# Mutating a minibinder against a Georgenia protein

The target is a carboxymuconolactone decarboxylase family protein from Georgenia.

Target sequence: MAAERQGVSRRLMELVNVRASQLNGCARCLDEHIPRALEAGETIQRIGVLPAWRETRLFDEVERAALEITESVTQDSGHLADDDRRRLREVLGDERFSLVAWIAITINSYNRVSILSGHQPRHRD

Starting binder sequence: MTEKEKRKARIRAYKRIAKAGKKNLYGLLKILDATRGNYSPGTYEAIREIINMRIDQVDEMKEEFDELLAQ

Co-folded model of the target and the binder:
């Protein structure tokens, strides 16, 4: 995966995908991406507490930066105060910042398409 | 219209939404290409791959709708 060569693991990508999908309330997206996150090395514990990520130390500096960007793109149209943008670019570097931003932008697009098209989780028995 | 015809019409409407979503993703590729100079070659390739992965997800969604229409 080209993103991994640029320092964005599949696990970090899926963390962004899951968080945006939680915020937008996309049931099919969560059903799709949570298993992918677990396959990429996430845990049920981390996924379960993800909505409260600011309150816990379970997410490292890079993951917290990605989550801040994800919440900005999803809930604030991508707005970041100048000091926050500078800090986040320092943590991630320009390449990872751009990749995280585009992952967040595109999962938001997919969330809207999935929700508006009535796409539902499949039963798994 | 019968209930079966109503259900299929609804699924076709969903497919049109997915098709529009795919078209929007192709628009993002055009924006990426127009701003290519802002990225290193490696970063450009990674962003392009991410957009294509979303296009593939929409194509999978359309295939699921086609399966439902065949019922």
């Amino acid at each position: 995966m080209a993103a991994e060569r640029q320092g964005v693991s599949r696990r970090l990508m899926e963390l962004v995908n899951v968080r945006a999908s939680q915020l937008n309330g996309c049931a099919r997206c969560l059903d799709e991406h949570i298993p992918r996150a677990l396959e990429a090395g996430e845990t049920i514990q981390r996924i379960g507490v993800l909505p409260a990520w600011r309150e816990t130390r379970l997410f490292d500096e890079v993951e917290r930066a990605a989550l801040e960007i994800t919440e900005s793109v999803t809930q604030d149209s991508g707005h970041l105060a100048d000091d926050d943008r500078r800090r986040l670019r320092e943590v991630l570097g320009d390449e990872r910042f751009s990749l995280v931003a585009w992952i967040a932008i595109t999962i938001n697009s997919y969330n809207r398409v999935s929700i508006l098209s009535g796409h539902q989780p499949r039963h798994r028995d | 219209m019968t209930e079966k015809e109503k259900r299929k019409a609804r699924i076709r409407a969903y497919k049109r939404i997915a098709k529009a979503g795919k078209k929007n993703l192709y628009g993002l590729l055009k924006i990426l290409d127009a701003t290519r100079g802002n990225y290193s070659p490696g970063t450009y390739e990674a962003i392009r791959e991410i957009i294509n992965m979303r296009i593939d997800q929409v194509d999978e969604m359309k295939e699921e709708f086609d399966e439902l229409l065949a019922q």

All structures and binding changes here are computed predictions, and none has been checked by measurement.

## The two helices and their connecting loop

How does I17Q/I47W rate as a change to the binder? In the starting design, our parent sequence, I17 in helix 1 rests against target L116 and S117, and I47 in helix 2 against target W102.

Prediction: Very harmful, most likely. The variant cannot be placed reliably on the target, so its contacts are unknown. A polar glutamine may suit the leucine poorly, or tryptophan may be too bulky beside W102.

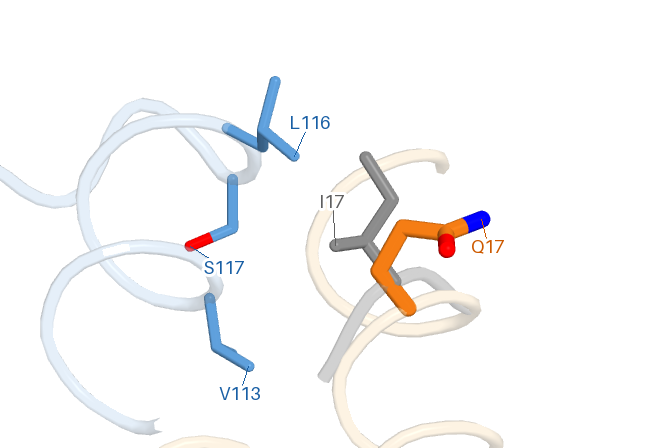
I17Q near target V113, L116 and S117, with the variant overlaid on the parent's pose, the old side chain gray, the new one orange and target residues blue. In every panel, a dashed line is a polar contact in that particular model; the text counts only contacts that most of the models share.

How does E49K alter recognition of the target? Binder E49 lies against target M1 and A2 and hydrogen bonds to the A2 backbone.

Prediction: Recognition worsens. Lysine only grazes A2. A carboxylate can accept a hydrogen bond from a backbone NH, which lysine's charged tip cannot, and that may explain the loss.

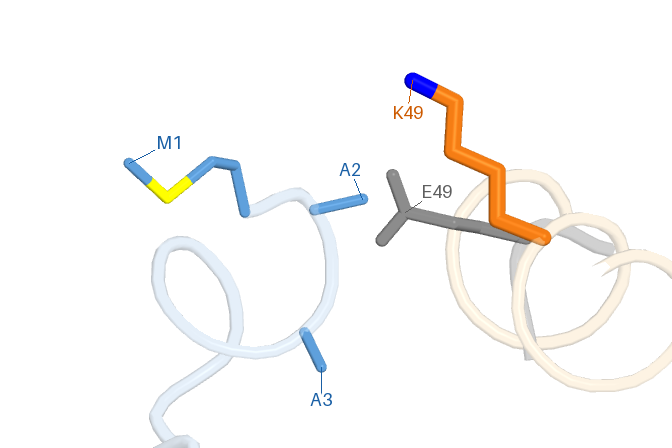
E49K beside target M1, A2 and A3.

Would Y39K/Q57N tighten or loosen the grip? Y39, in the binder's loop, touches target S98 and hydrogen bonds to W102. Binder Q57 hydrogen bonds to target E32 and H33 and leans on Y110.

Prediction: Loosen it. K39 hardly reaches the target, while N57 keeps Y110 but loses its hydrogen bonds, perhaps because it is shorter. Either mutation could be responsible.

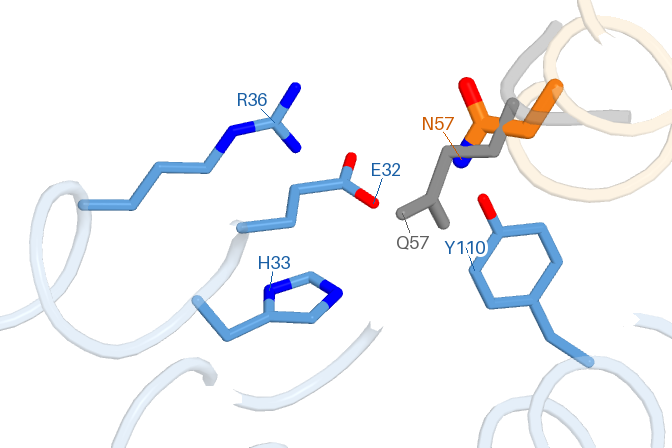
Q57N among target E32, H33, R36 and Y110.

Does E49A give better affinity than the parent sequence? It removes the glutamate that meets target M1 and A2.

Prediction: No, poorer affinity. Alanine makes no lasting contact. Since a small neutral residue and a positive one both fall short, the likely problem is the loss of glutamate's own interactions.

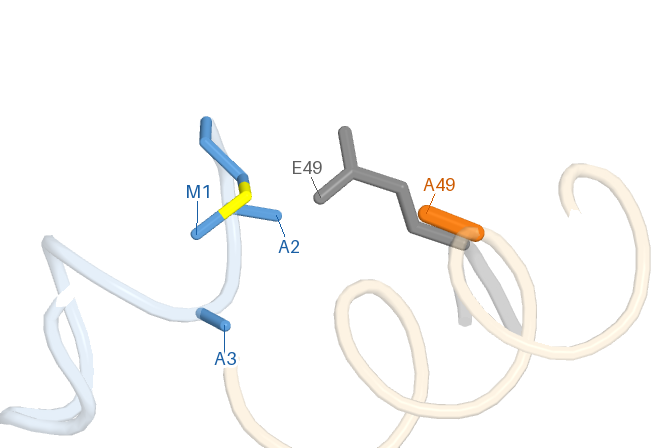
E49A next to target M1, A2 and A3.

## The start of helix 2 and the patch around target W102

How does T43Y rate? Binder T43 hydrogen bonds to target Q6.

Prediction: Very harmful, most likely. Tyrosine lies across target E95, S98 and L99 and hydrogen bonds to S98, but the Q6 bond goes, and binder Y39 loses its hold on S98 and W102. The large ring may displace its neighbour, so new contacts come at the expense of existing ones.

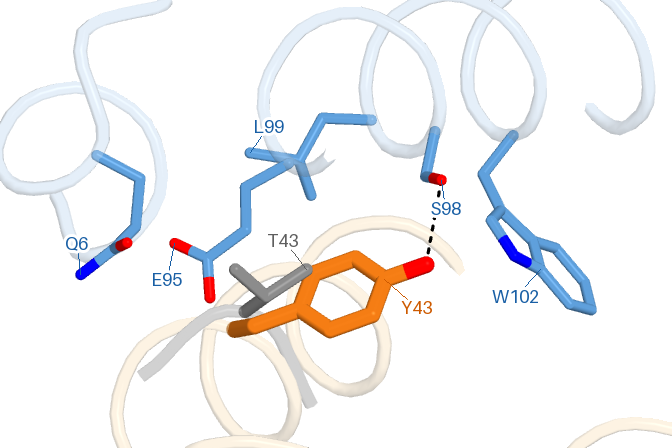
T43Y with target Q6, E95, S98, L99 and W102.

What does I47M do to recognition? Binder I47 sits against the ring of target W102.

Prediction: Recognition is essentially unchanged. Methionine keeps that contact and adds a hydrogen bond to W102 through its backbone, while binder L28 and Y39 lose their links to that ring. One medium-sized hydrophobic side chain seems able to replace another here. The parent sequence stays.

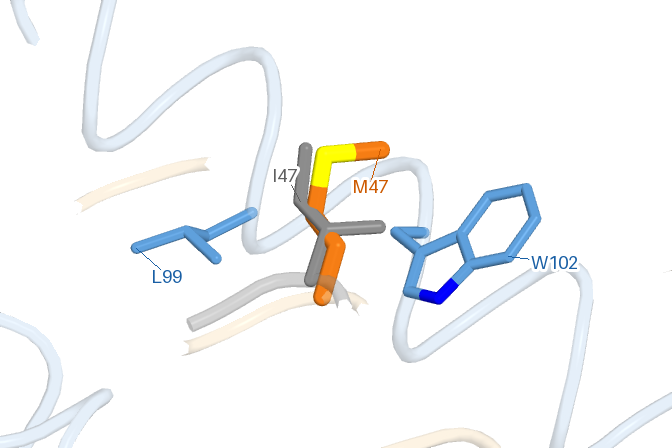
I47M beside target L99 and W102.

## The edges of the interface

Would A46S/E64L strengthen or weaken the hold? Binder A46 nestles against target A2, A3 and L99. Far along the same helix, E64 forms salt bridges with target R28 and R122 and a hydrogen bond with H119.

Prediction: Weaken it greatly. Serine hydrogen bonds to the backbone of A2 and A3 but leaves L99, and leucine just brushes H119. Removing an acid from between arginines is a plausible cause, though the serine may contribute.

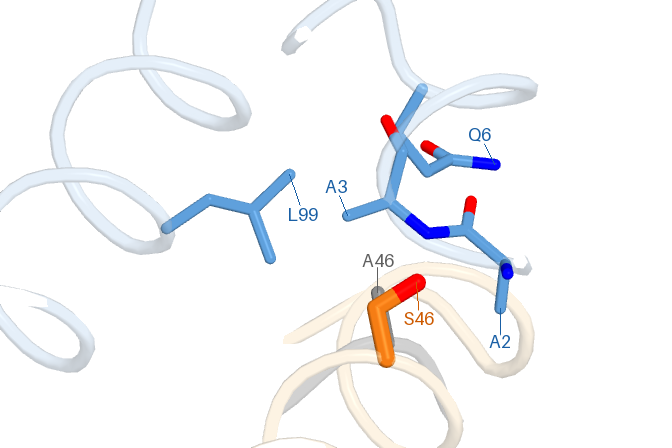
A46S near target A2, A3, Q6 and L99.

Does Y14T/S40Q improve on the parent sequence's affinity? Binder Y14 covers target S117 and G118, while S40 has only glancing contact with target Q6 and E95.

Prediction: No, affinity is poorer. Q40 settles against E95, but T14 reaches only S117, and binder I17 slips off that serine. Threonine may cover too little surface, although the two mutations cannot be separated.

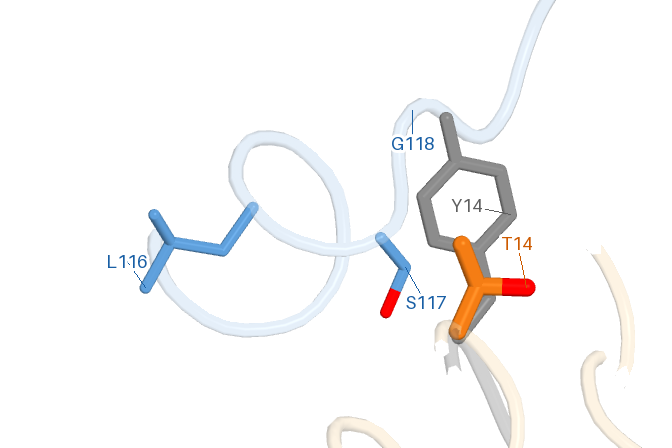
Y14T alongside target L116, S117 and G118.

## The middle of the interface

How should we rate V58L? Binder V58 touches target Y110.

Prediction: Neutral, most likely. Leucine keeps Y110 and also reaches target V113. There appears to be room for a slightly larger hydrophobic residue but little reward for it, and valine stays.

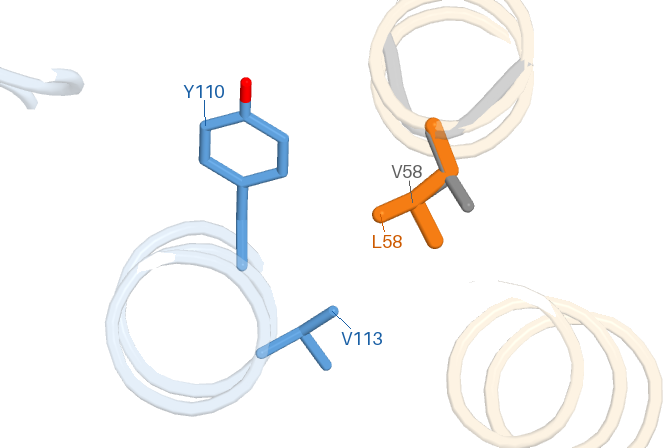
V58L against target Y110 and V113.

How does I17V/I50Q affect recognition? Binder I17 contacts target L116 and S117, and I50 rests on target I103.

Prediction: Recognition worsens. V17 keeps only L116. Q50 touches target M13 and I103, and binder R54 loses its hydrogen bond to the I103 backbone. A polar amide among hydrophobic side chains may be costly, but this variant alone cannot assign the blame.

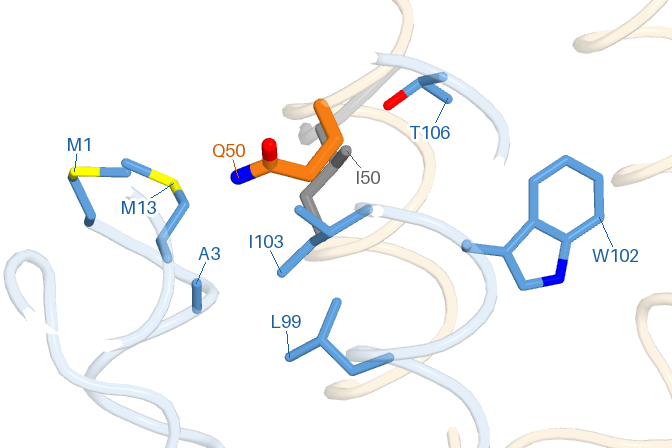
I50Q with target M1, A3, M13, L99, W102, I103 and T106.

## Helix 1 and its surroundings

Would L28Y tighten or loosen the grip? Binder L28 touches only target W102.

Prediction: Tighten it. Tyrosine keeps W102 and extends over target I105, T106 and S109. Elsewhere, binder N24 gains a hydrogen bond to S109, and E60 a salt bridge to target R36. The ring probably covers a stretch of target helix that leucine could not reach. This variant becomes the parent sequence.

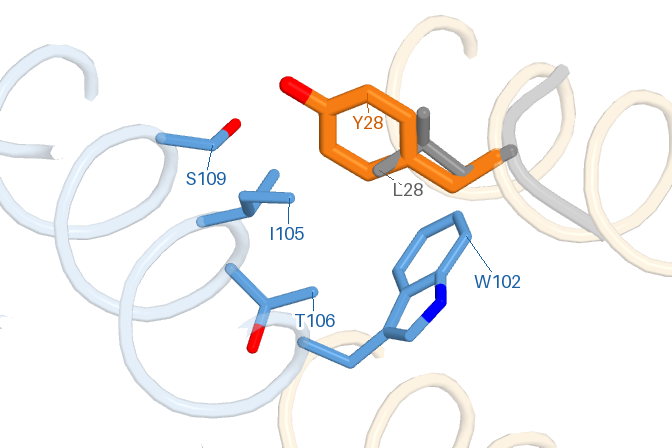
L28Y with target W102, I105, T106 and S109.

Does I17V alone give better affinity than the new parent sequence? The isoleucine lies against target L116 and S117.

Prediction: No, about equal affinity. Valine retains both contacts, so the extra carbon seems dispensable, though binder E60 loses its bridge to target R36. This points to I50Q as the trouble in the earlier pair, albeit in a different background. I17 stays.

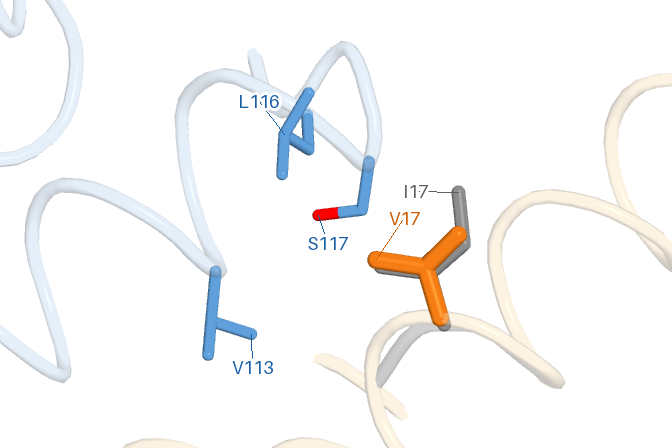
I17V near target V113, L116 and S117.

How does L25F/T43V rate? Binder L25 only skims target S109, and T43 hydrogen bonds to target Q6.

Prediction: Beneficial, most likely. Phenylalanine spreads across target T106, S109 and Y110. Valine, close to threonine in shape, trades the hydrogen bond for contact with target Q6 and E95. Filling the space beside binder Y28 is an appealing explanation, but the credit belongs to the pair. Both mutations join the parent sequence.

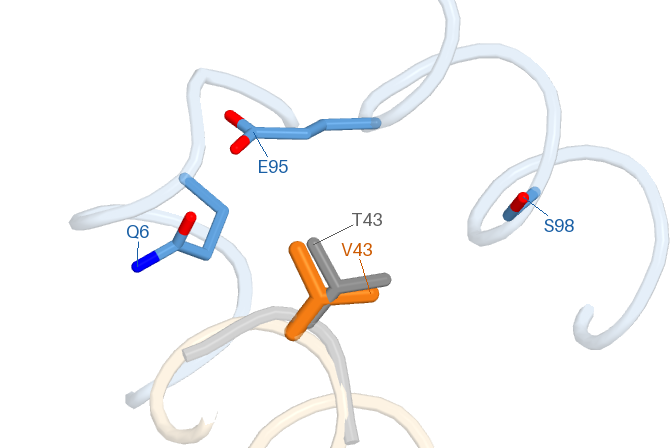
T43V beside target Q6, E95 and S98.

## Helix 2 from its centre to its tip

How does R54H/M61Y alter recognition? Binder R54 hydrogen bonds to target N17, T106 and the I103 backbone, and lies along T106 and I107. Binder M61 sits among target Y110, V113, S114 and H119.

Prediction: Recognition worsens sharply. H54 touches T106, I107 and Y110 but makes none of arginine's hydrogen bonds. Y61 bonds to Y110 and S114 and reaches target R28, while leaving V113. Binder F25 and Y28 both lose T106. The missing arginine network, crowding by tyrosine, or both could be responsible.

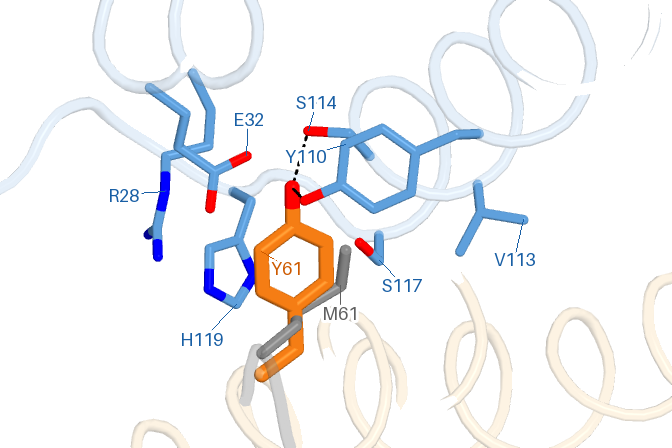
M61Y among target R28, E32, Y110, V113, S114, S117 and H119.

Would A70K firm up or relax the grip? A70, near the binder's C-terminus, has no persistent contact with the target.

Prediction: Neither, likely. Lysine finds no partner either, as suits a position outside the interface. Binder E67 loses its salt bridge to target R122 without evident cost. The mutation is not kept.

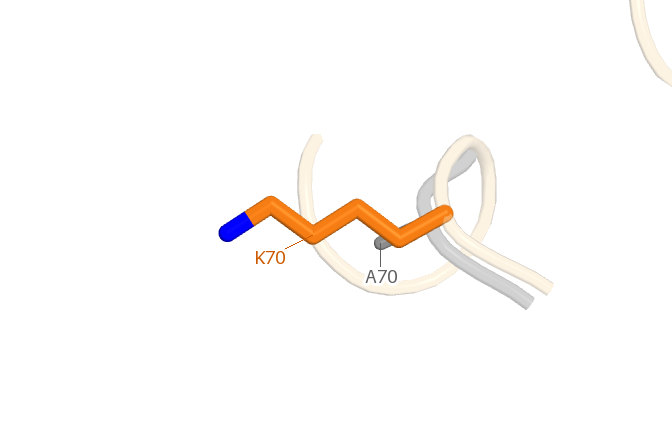
A70K, with no target residue close enough to draw.

Does R54Y give better affinity than the parent sequence? It replaces the arginine that hydrogen bonds to target N17, T106 and the I103 backbone.

Prediction: No, poorer affinity. Like histidine, tyrosine contacts T106, I107 and Y110 without restoring those bonds, and binder Q57 again loses its bond to target E32. Arginine's reach and multiple hydrogen bond donors seem hard to replace with a ring.

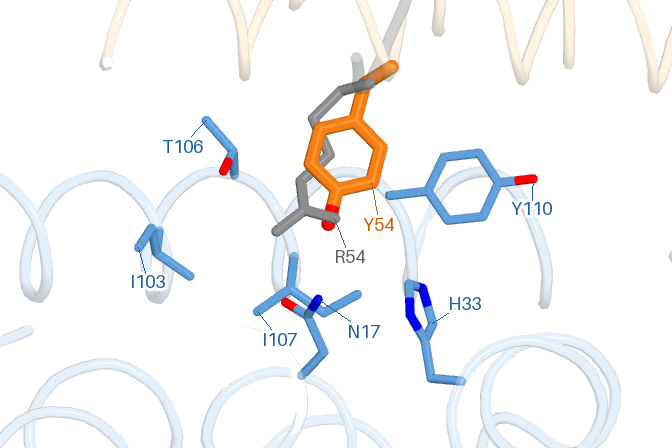
R54Y with target N17, H33, I103, T106, I107 and Y110.

## Helix 1 and the start of helix 2

How would you rate N24Y/V43T? In the current parent sequence, binder N24 just brushes target S109, and V43 touches target Q6 and E95.

Prediction: Neutral, most likely. Y24 lies against target S109 and V113, T43 recovers the Q6 hydrogen bond, and binder Y28 gains one to S109. Unless the mutations offset each other, threonine and valine serve similarly, hinting that F25 drove the earlier gain. Neither mutation is kept.

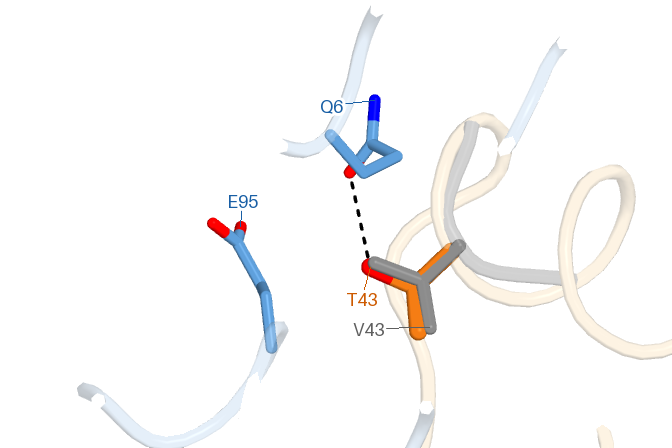
V43T next to target Q6 and E95.

How does I17V affect recognition with F25 and V43 in place? Binder I17 still meets target L116 and S117.

Prediction: Recognition is effectively unchanged. Valine again holds both contacts, and the backbone of binder A18 gains a hydrogen bond to S117. Either branched side chain appears to fit, and the parent sequence stays.

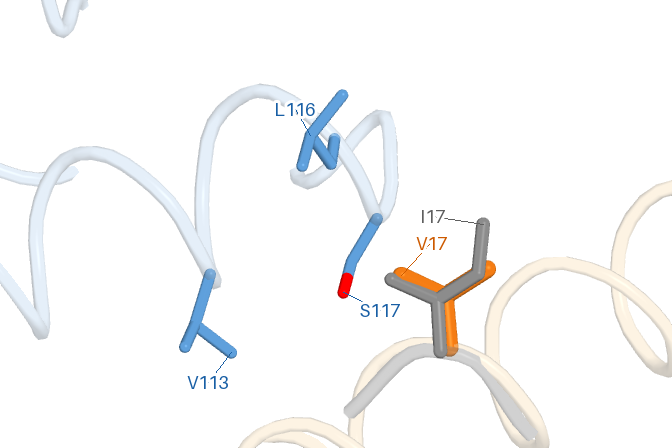
I17V facing target V113, L116 and S117.

## What this target wants from a binder

The best design carries L25F/L28Y/T43V. It is predicted to bind far better than the starting design, with a confidently modelled interface.

Final binder sequence: MTEKEKRKARIRAYKRIAKAGKKNFYGYLKILDATRGNYSPGVYEAIREIINMRIDQVDEMKEEFDELLAQ

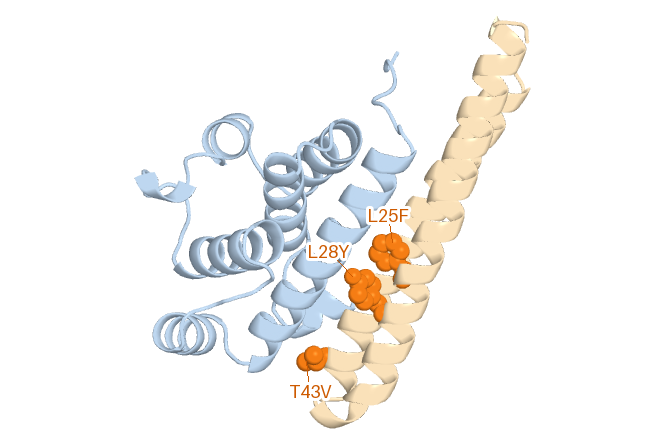
The final complex, with the target pale blue, the binder pale orange and side chains that differ from the start as orange spheres.

The predictions favor aromatic coverage of the target helix from W102 to Y110. Binder Y28 is the clearest gain, and F25 is probably another. Hydrophobic I31, I47, I50, I51 and V58 surround the same stretch, with methionine tolerated at 47 and leucine at 58. Further along, Y14, M61, F65 and isoleucine or valine at 17 cover the region from target V113 to H119.

They also favor keeping the binder's polar anchors: R54 for target N17, T106 and the I103 backbone, and E49 for the target's N-terminus. E64 between target R28 and R122, Q57 at target E32 and H33, and Y39 at target W102 look worth keeping too, although each was changed only as part of a pair. Binder position 43 suits a small branched residue, valine or threonine.

The changes to avoid, by these predictions, are a bulky ring at binder position 43, a ring in place of R54, lysine or alanine at 49, and probably a polar residue at 50. New contacts look most useful when they leave the existing ones intact.